A minibinder on a VapC-family toxin, one substitution at a time

The target is a type II toxin-antitoxin system VapC family toxin from Verrucomicrobiota, a member of a family of small ribonucleases normally held in check by partner antitoxins. The surface covered by the binder is built mostly from helices. One stretch runs from Y10 to G17 and includes W13, V14 and R15. A second carries I23 and E24, and a third extends from R48 through M51, K54, V55, A58 and L59 to E61. The strand residues L29 and V65 and the loop residues S62, T63 and M64 complete the site. It is a mixed surface: greasy patches around V14, M51, V55 and M64, with charged residues such as E24, R48, K54 and E61 set among them.

Target sequence: MTVVLDTNAYSEWVRDGLWAEEIETATLLVIPAPVLGELRDGFLKGTRAAMNEKVLSALLESTMVAVASIGESTTHHYARFKNELRKMGKPIPTNDIWIAAIAHEVGGILLTSDAHFKYLPQVKTKLR

The binder is a 64-residue minibinder that meets this surface with two helices and the loop between them.

Starting design: MTPAEVLEAPDPDVSPLAFLKRPIREIVTSDADDEELEAELADLRELTAYFNERRERRRRRRRR

Here is the predicted structure of the unmutated complex.
């Protein structure tokens, strides 16, 4: 089972232990590149940037953790999802569309607290 | 659970990510300054490396 984290799910897991059951039963934990960007932006705004980066970097050294990049095949999912959301009148932030496209492409279950992802039912989600 | 306790545990079915959770949380939620947490960070990195090597060893045996 592959699970995919959005930005809040990473923070909730490392600080509060939320999502622990889902993460601990996964064979692969995927962090989308847009999520890494958001995490690192948040680290730089806070007071613990160096330590938070070191923790993230240590986690990324695990072979059970993978970073998923935006590739050419990802752009087809992104465009289709964006057009579907536009037709519904339900736009979501651009980074969330990329996160959804990556989660779909890797066939993972997206762990999220953001109900926006319900508008894309083809993306497997665990909503809290 | 300390890294030493984890390394001596005989249960290969427990996810490596279960063992990283507590060290990560202790670092992220600590009030200690970064210098005081370097030993905990080093422990986290050693634990990660241990499970990577154990996982790679298992993959080699299965590939034949």
């Amino acid at each position: 089972m592959t699970v995919v984290l959005d930005t809040n799910a990473y923070s909730e897991w490392v600080r509060d232990g939320l999502w622990a059951e889902e993460i601990e039963t996964a064979t692969l934990l995927v962090i989308p590149a847009p999520v890494l960007g958001e995490l690192r932006d948040g680290f730089l705004k806070g007071t613990r940037a160096a330590m938070n980066e070191k923790v993230l970097s240590a986690l990324l050294e695990s072979t059970m953790v993978a970073v998923a990049s935006i590739g050419e095949s990802t752009t087809h999912h992104y465009a289709r999802f964006k057009n579907e959301l536009r037709k519904m009148g339900k736009p979501i932030p651009t980074n969330d569309i990329w996160i959804a496209a990556i989660a779909h492409e890797v066939g993972g279950i997206l762990l999220t607290s953001d109900a926006h992802f319900k508008y894309l039912p083809q993306v497997k989600t665990k909503l809290r | 659970m300390t890294p030493a306790e984890v390394l001596e545990a005989p249960d290969p079915d427990v996810s490596p990510l279960a063992f990283l959770k507590r060290p990560i949380r202790e670092i992220v939620t600590s009030d200690a300054d970064d210098e005081e947490l370097e030993a905990e960070l080093a422990d986290l990195r050693e634990l990660t490396a241990y499970f990577n090597e154990r996982r790679e060893r298992r993959r080699r045996r299965r590939r034949r």

In the starting design, the binder's helix 2 places L17, I24, I27 and V28 against the greasy patches, while K21 forms a salt bridge with the target's E24. The loop uses the backbones of S30 and A32 to hydrogen-bond to the target's R48. Helix 3 adds salt bridges from D34, E38 and R45 to R48, K54 and E61, and its far end reaches the loop around T63. The structures and the binding effects described here all come from computer prediction; nothing has been measured in a laboratory. Each round makes one substitution in the baseline, the best-ranked design so far.

Round 1. The substitution is P16F, at the start of the binder's helix 2. It ranks far worse in the predictions, so the baseline is unchanged. P16 is a compact residue resting against the target's M64. With phenylalanine there, the model no longer settles on a clear placement for the binder, so there are no new contacts to compare. A plausible reason is size: the aromatic ring is much bulkier than proline and may not fit beside M64.

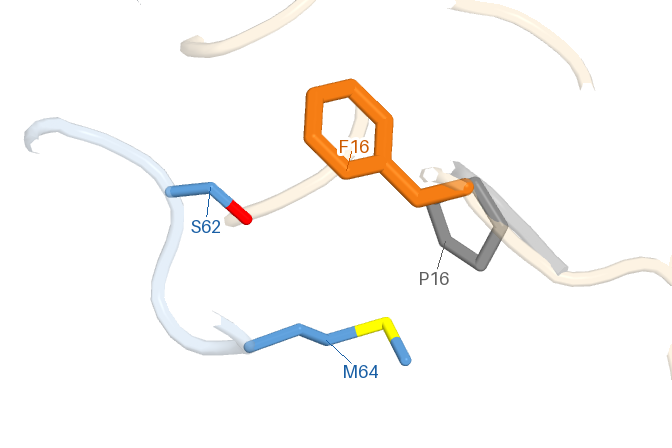
P16F on the binder, with the old side chain in gray, the new one in orange, and the target's S62 and M64 in blue. Here and below, any dashes link polar atoms that lie close in one sampled model; the discussion ignores those that don't recur across predictions.

Round 2. V28N, near the end of helix 2, is predicted to be strongly damaging, and the baseline stays as it was. V28 sits against the target's V14, R15 and V55, and its backbone also hydrogen-bonds to R15. The asparagine version gives no dependable pose, so the fate of those contacts is unknown. The likely problem is polarity, since an amide replaces a greasy side chain beside two valines.

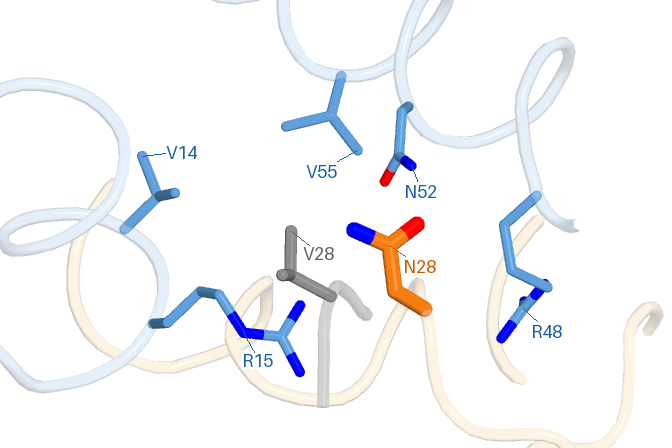
V28N laid onto the earlier design's pose, with the target's V14, R15, R48, N52 and V55.

Round 3. I24K, in the middle of helix 2, is a far poorer predicted binder and is not kept. I24 is nonpolar and lies against the target's V14 and V55. Once lysine replaces it, the predicted arrangement becomes too uncertain to read. Placing a positive charge between two valines probably costs more than it can return.

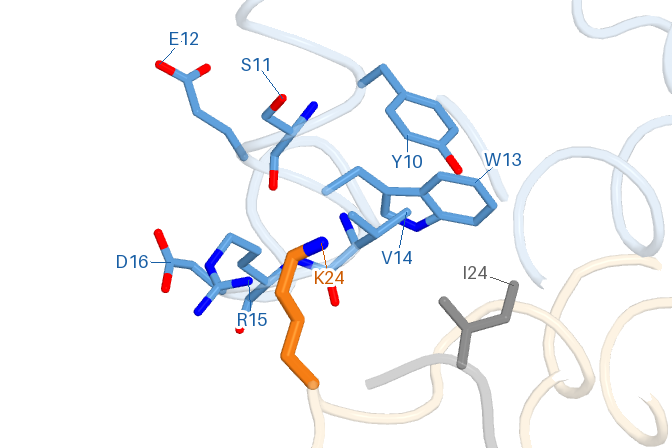
I24K laid onto the earlier design's pose, with the target's stretch from Y10 to D16.

Round 4. K21R keeps the positive charge on helix 2 but changes the group that carries it. It is predicted to improve binding by a large margin, and R21 joins the baseline. K21 has one listed contact, the salt bridge with the target's E24. R21 keeps that bridge and also reaches W13, V14 and G17. Elsewhere, the binder's I24 now touches L59, R25 touches V14 and L41 touches V55. Because the salt bridge is present both before and after, the gain seems more likely to come from the wider contact, including arginine's flat, charged group against the aromatic W13.

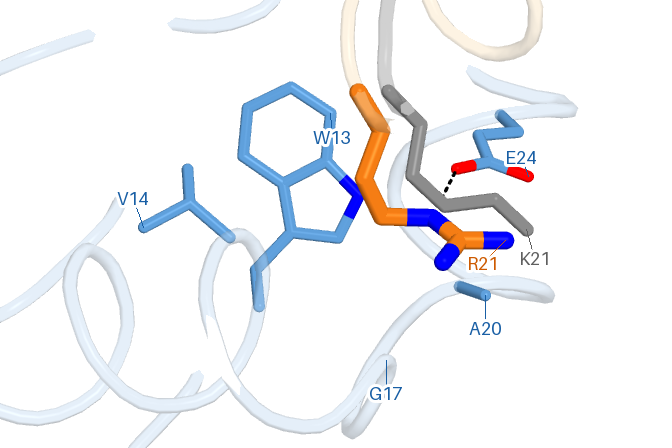
K21R on the binder, with the target's W13, V14, G17, A20 and E24.

Round 5. L17F, one turn before R21, is predicted to impair binding severely, and the baseline holds. In the current design L17 fills a greasy spot formed by the target's I23, L29 and M64. F17 touches all three and adds W13 and V65, so its own contacts grow. The losses are elsewhere: the binder's R25 no longer lies against V14 and R15, and the backbone hydrogen bond from A32 to R48 disappears. The larger ring may fit only by disturbing its neighbors.

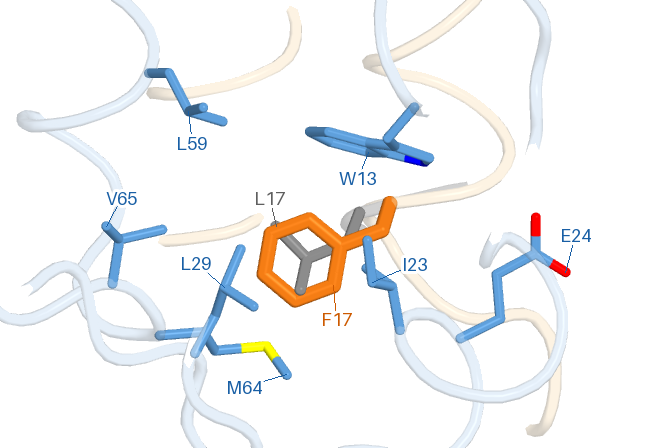
L17F on the binder, with the target's W13, I23, E24, L29, L59, M64 and V65.

Round 6. A18K, beside L17 on helix 2, is predicted to be tolerated, ranking about level with the baseline, which is retained. A18 is a small residue touching the target's E24, and K18 touches the same residue. No salt bridge appears, although the charges are opposite. R21 gains a hydrogen bond to the backbone of V14, while V28 loses its backbone hydrogen bond to R15 and L44 loses contact with V55. These small gains and losses may roughly cancel.

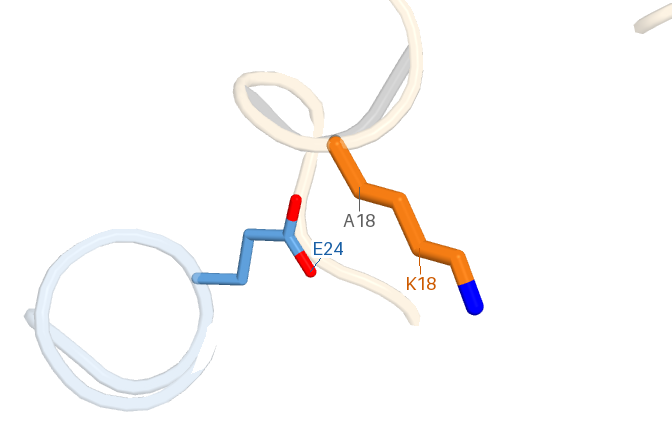
A18K on the binder, with the target's E24.

Round 7. N52G, near the far end of helix 3, ranks far worse and is dropped. N52 is a busy residue: its side chain hydrogen-bonds to the backbone of the target's E61 and T63 and to T63 itself, and it also rests against S62 and T63. The glycine version yields no trustworthy pose. Glycine has no side chain with which to make any of these contacts, which is probably the heart of the loss.

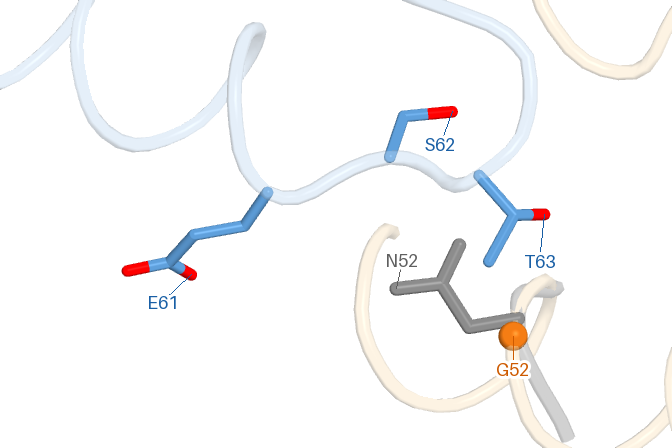
N52G on the binder, with the target's E61, S62 and T63.

Round 8. T48V, one turn earlier on helix 3, is a better predicted binder, and V48 is carried forward alongside R21. T48 lies against the target's E61 and S62, and V48 touches the same pair. The only other listed change is a new contact between the binder's L41 and the target's M51. The contacts explain little of the improvement. Valine is close to threonine in size but lacks its hydroxyl, so the gain may reflect a less polar side chain in the same space.

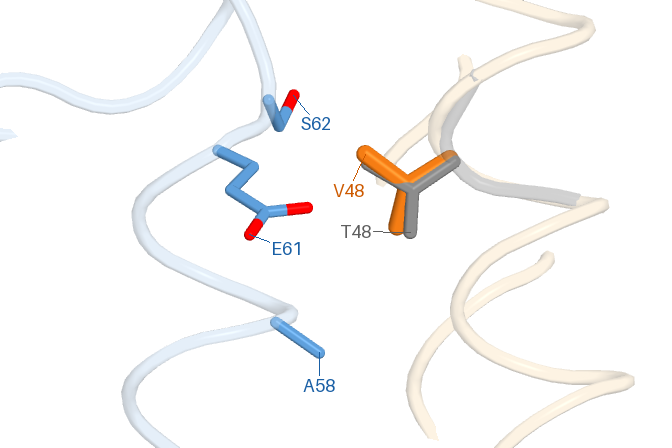
T48V on the binder, with the target's A58, E61 and S62.

Round 9. L37N, near the start of helix 3, is predicted to be harmful, though less drastically than some earlier substitutions, and the baseline does not move. Both L37 and N37 touch the target's M51. Around them, V28 loses contact with V55, D34 no longer touches M51, and A32 gives up its backbone hydrogen bond to R48. In return, V28's backbone hydrogen-bonds to R48 and E38 touches M51. A polar amide is probably a weaker partner for methionine than leucine is.

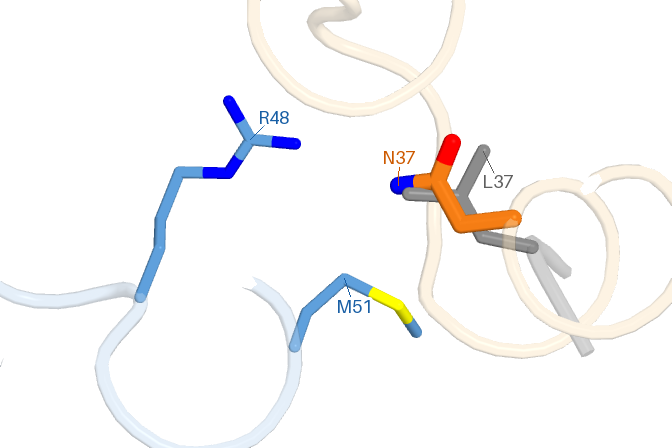
L37N on the binder, with the target's R48 and M51.

Round 10. P16R returns to the start of helix 2 and ranks worse, so P16 stays. Arginine still touches the target's M64, and the binder's L7 picks up a contact with the target's V106. However, R21 loses its salt bridge with E24, and L41 loses M51. The long, charged side chain finds no charged partner here, which may be why it does not repay those losses.

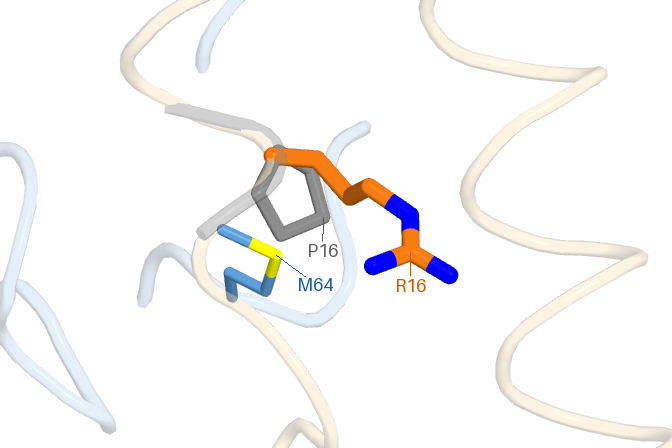
P16R on the binder, with the target's M64.

Round 11. V48M tests a longer greasy side chain on helix 3. It is predicted to be highly damaging, and V48 remains. V48 touches the target's E61 and S62, whereas M48 touches L59 and S62. The binder's R45 gains a salt bridge with E61, but over on helix 2, R21 and R25 both lose V14, and I24 loses L59. Methionine's extra length is the likely culprit, perhaps shifting how the two helices sit.

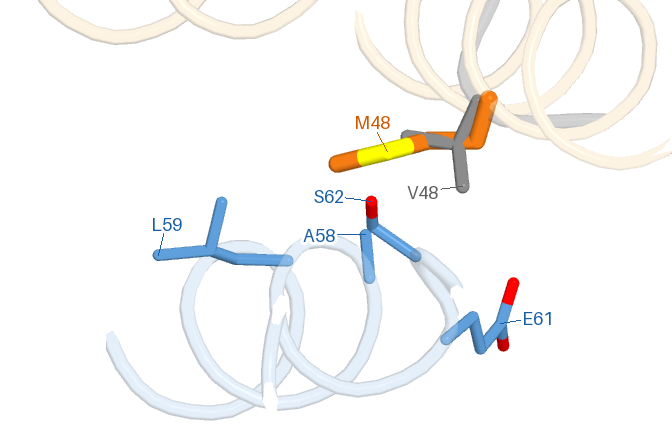
V48M on the binder, with the target's A58, L59, E61 and S62.

Round 12. A18K is tried again, this time with V48 in the baseline. It once more makes little predicted difference, and A18 is kept. Lysine again touches the target's E24 without forming a salt bridge. R21 gains a hydrogen bond to the backbone of V14 but loses its salt bridge with E24. A second positive charge so close to E24 may simply compete with the first.

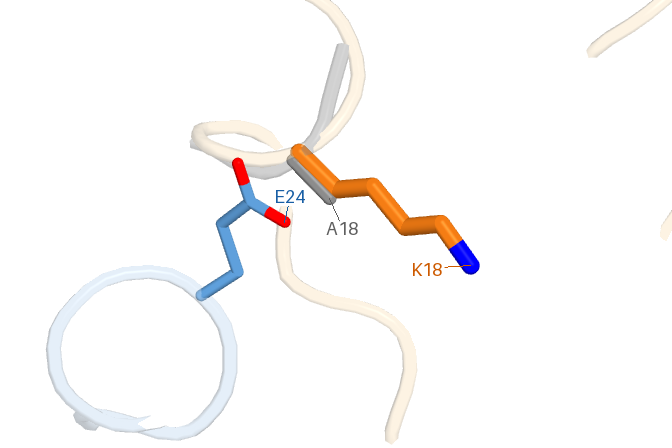
A18K on the binder carrying V48, with the target's E24.

Round 13. V28Y is a poorer predicted binder, and V28 is retained. In the current baseline V28 touches the target's R15 and V55. Y28 touches V14 and R15 and adds a hydrogen bond to S11, but gives up V55. R21 trades its salt bridge with E24 for hydrogen bonds to the backbone of W13 and V14, the backbone of I27 gains a hydrogen bond to R48, and R55 no longer lies against M64. Tyrosine is probably too large to keep valine's place beside V55.

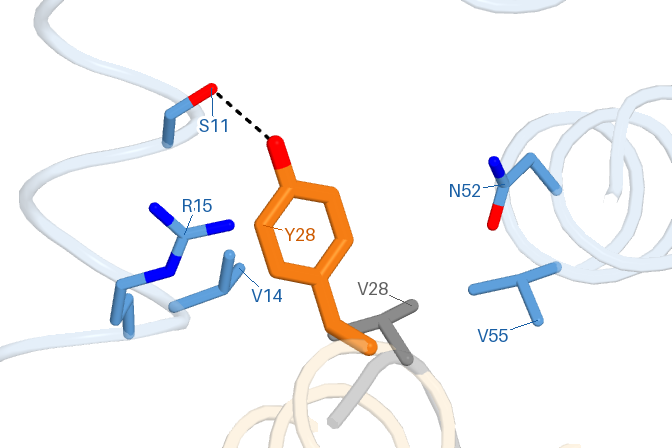
V28Y on the binder, with the target's S11, V14, R15, N52 and V55.

Round 14. R55Q, at the far end of the helix 3 contact, is predicted to be harmless but no better, so R55 stays. The arginine side chain hydrogen-bonds to T63 and to its backbone, and lies against T63 and M64. Glutamine makes only glancing contact with those two residues. That so much contact can go at so little predicted cost suggests this edge of the interface contributes modestly.

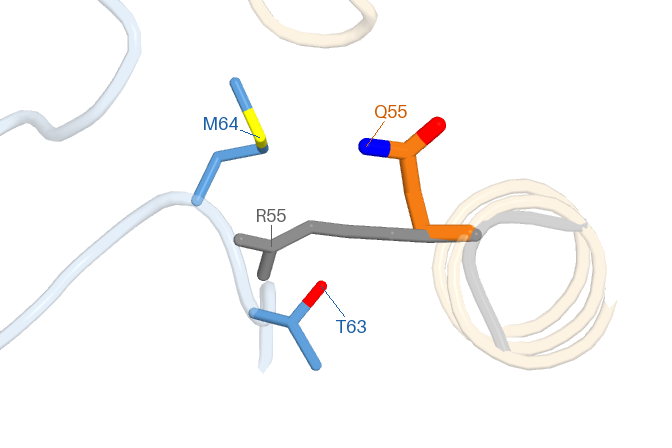
R55Q on the binder, with the target's T63 and M64.

Round 15. R21Q removes the charge at position 21, and the prediction hardly changes; the baseline keeps R21. The salt bridge with E24 and the contact with V14 are lost. Q21 still touches W13 and G17, and it hydrogen-bonds to the backbone of W13 and V14. Nearby, V28 gains V14, while R25 loses V14 and L41 loses M51. The new polar contacts may make up for the missing charge pair.

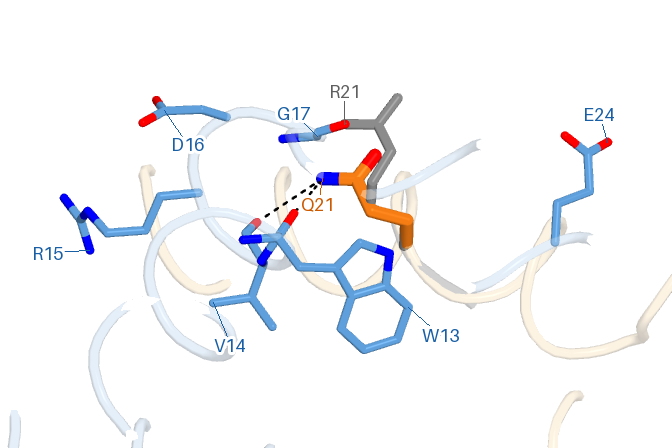
R21Q on the binder, with the target's W13, V14, R15, D16, G17 and E24.

Round 16. S15L, in the loop just before helix 2, is predicted to impair binding, and the baseline stands. The side chain of S15 hydrogen-bonds to the backbone of the target's E24. L15 touches E24 but cannot form that bond, because its side chain is purely nonpolar. L41 also loses its contact with M51. The missing hydrogen bond is the simplest explanation.

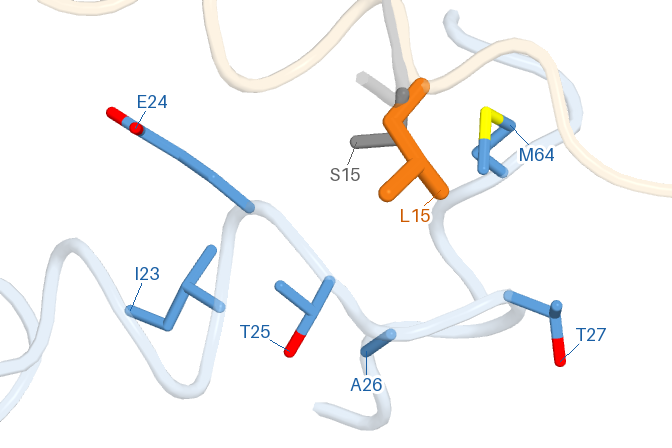
S15L on the binder, with the target's I23, E24, T25, A26, T27 and M64.

Round 17. L37W places a large aromatic residue on helix 3, and it ranks far worse, so L37 remains. W37 touches the target's M51, as leucine does, and adds K54. V28 gains M51 and R21 gains A20, yet R21 loses V14 and G17, and I24 loses L59. As with F17, more contact at the substituted position accompanies losses elsewhere, which suggests the side chain is too bulky.

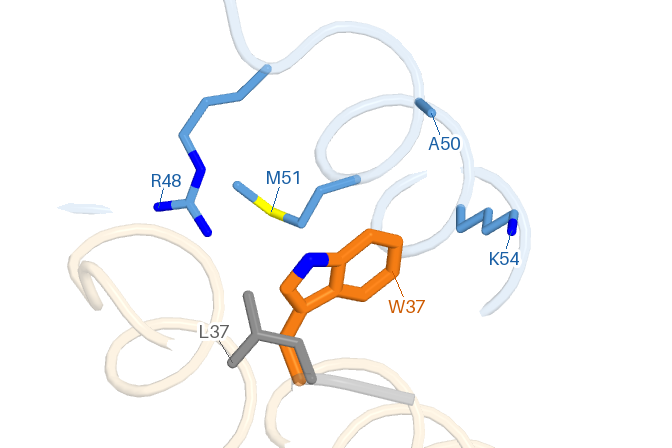
L37W on the binder, with the target's R48, A50, M51 and K54.

The best-ranked design is therefore the one reached in round 8, which differs from the start by K21R/T48V and is predicted to bind far better.

Final design: MTPAEVLEAPDPDVSPLAFLRRPIREIVTSDADDEELEAELADLRELVAYFNERRERRRRRRRR

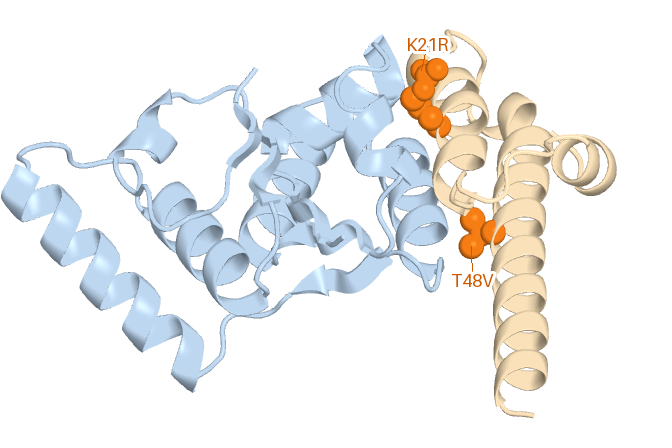
The whole final complex, with the target in pale blue, the binder in pale orange, and the side chains of R21 and V48 as orange spheres.

What this target wants from a binder, as far as these predictions go, is a close-fitting greasy core with polar contacts around it. On helix 2, the predictions favor leucine at 17, isoleucine at 24 and valine at 28, facing the target's I23, L29, V14 and V55. Lysine at 24 and asparagine at 28 fare very badly, while larger rings at 17 and 28 also rank worse. On helix 3, leucine at 37 suits M51 better than either asparagine or tryptophan.

Position 21 favors a side chain that can reach W13 and G17. Arginine is far better than lysine there, but glutamine ranks about level with arginine, so the charge itself may not be essential. At 48, valine beats both threonine and methionine, pointing to a small, nonpolar residue, though the contacts only partly show why.

Some positions depend on a particular polar group or a compact shape. N52 appears important for holding the E61 to T63 stretch, since glycine is strongly disfavored, and S15 is preferred over leucine beside E24. P16 outranks both phenylalanine and arginine next to M64. Positions 18 and 55 look more forgiving, at least for the single replacement tried at each. The main things to avoid are charged or polar groups in the greasy core and bulky side chains that gain contacts of their own while neighboring ones are lost.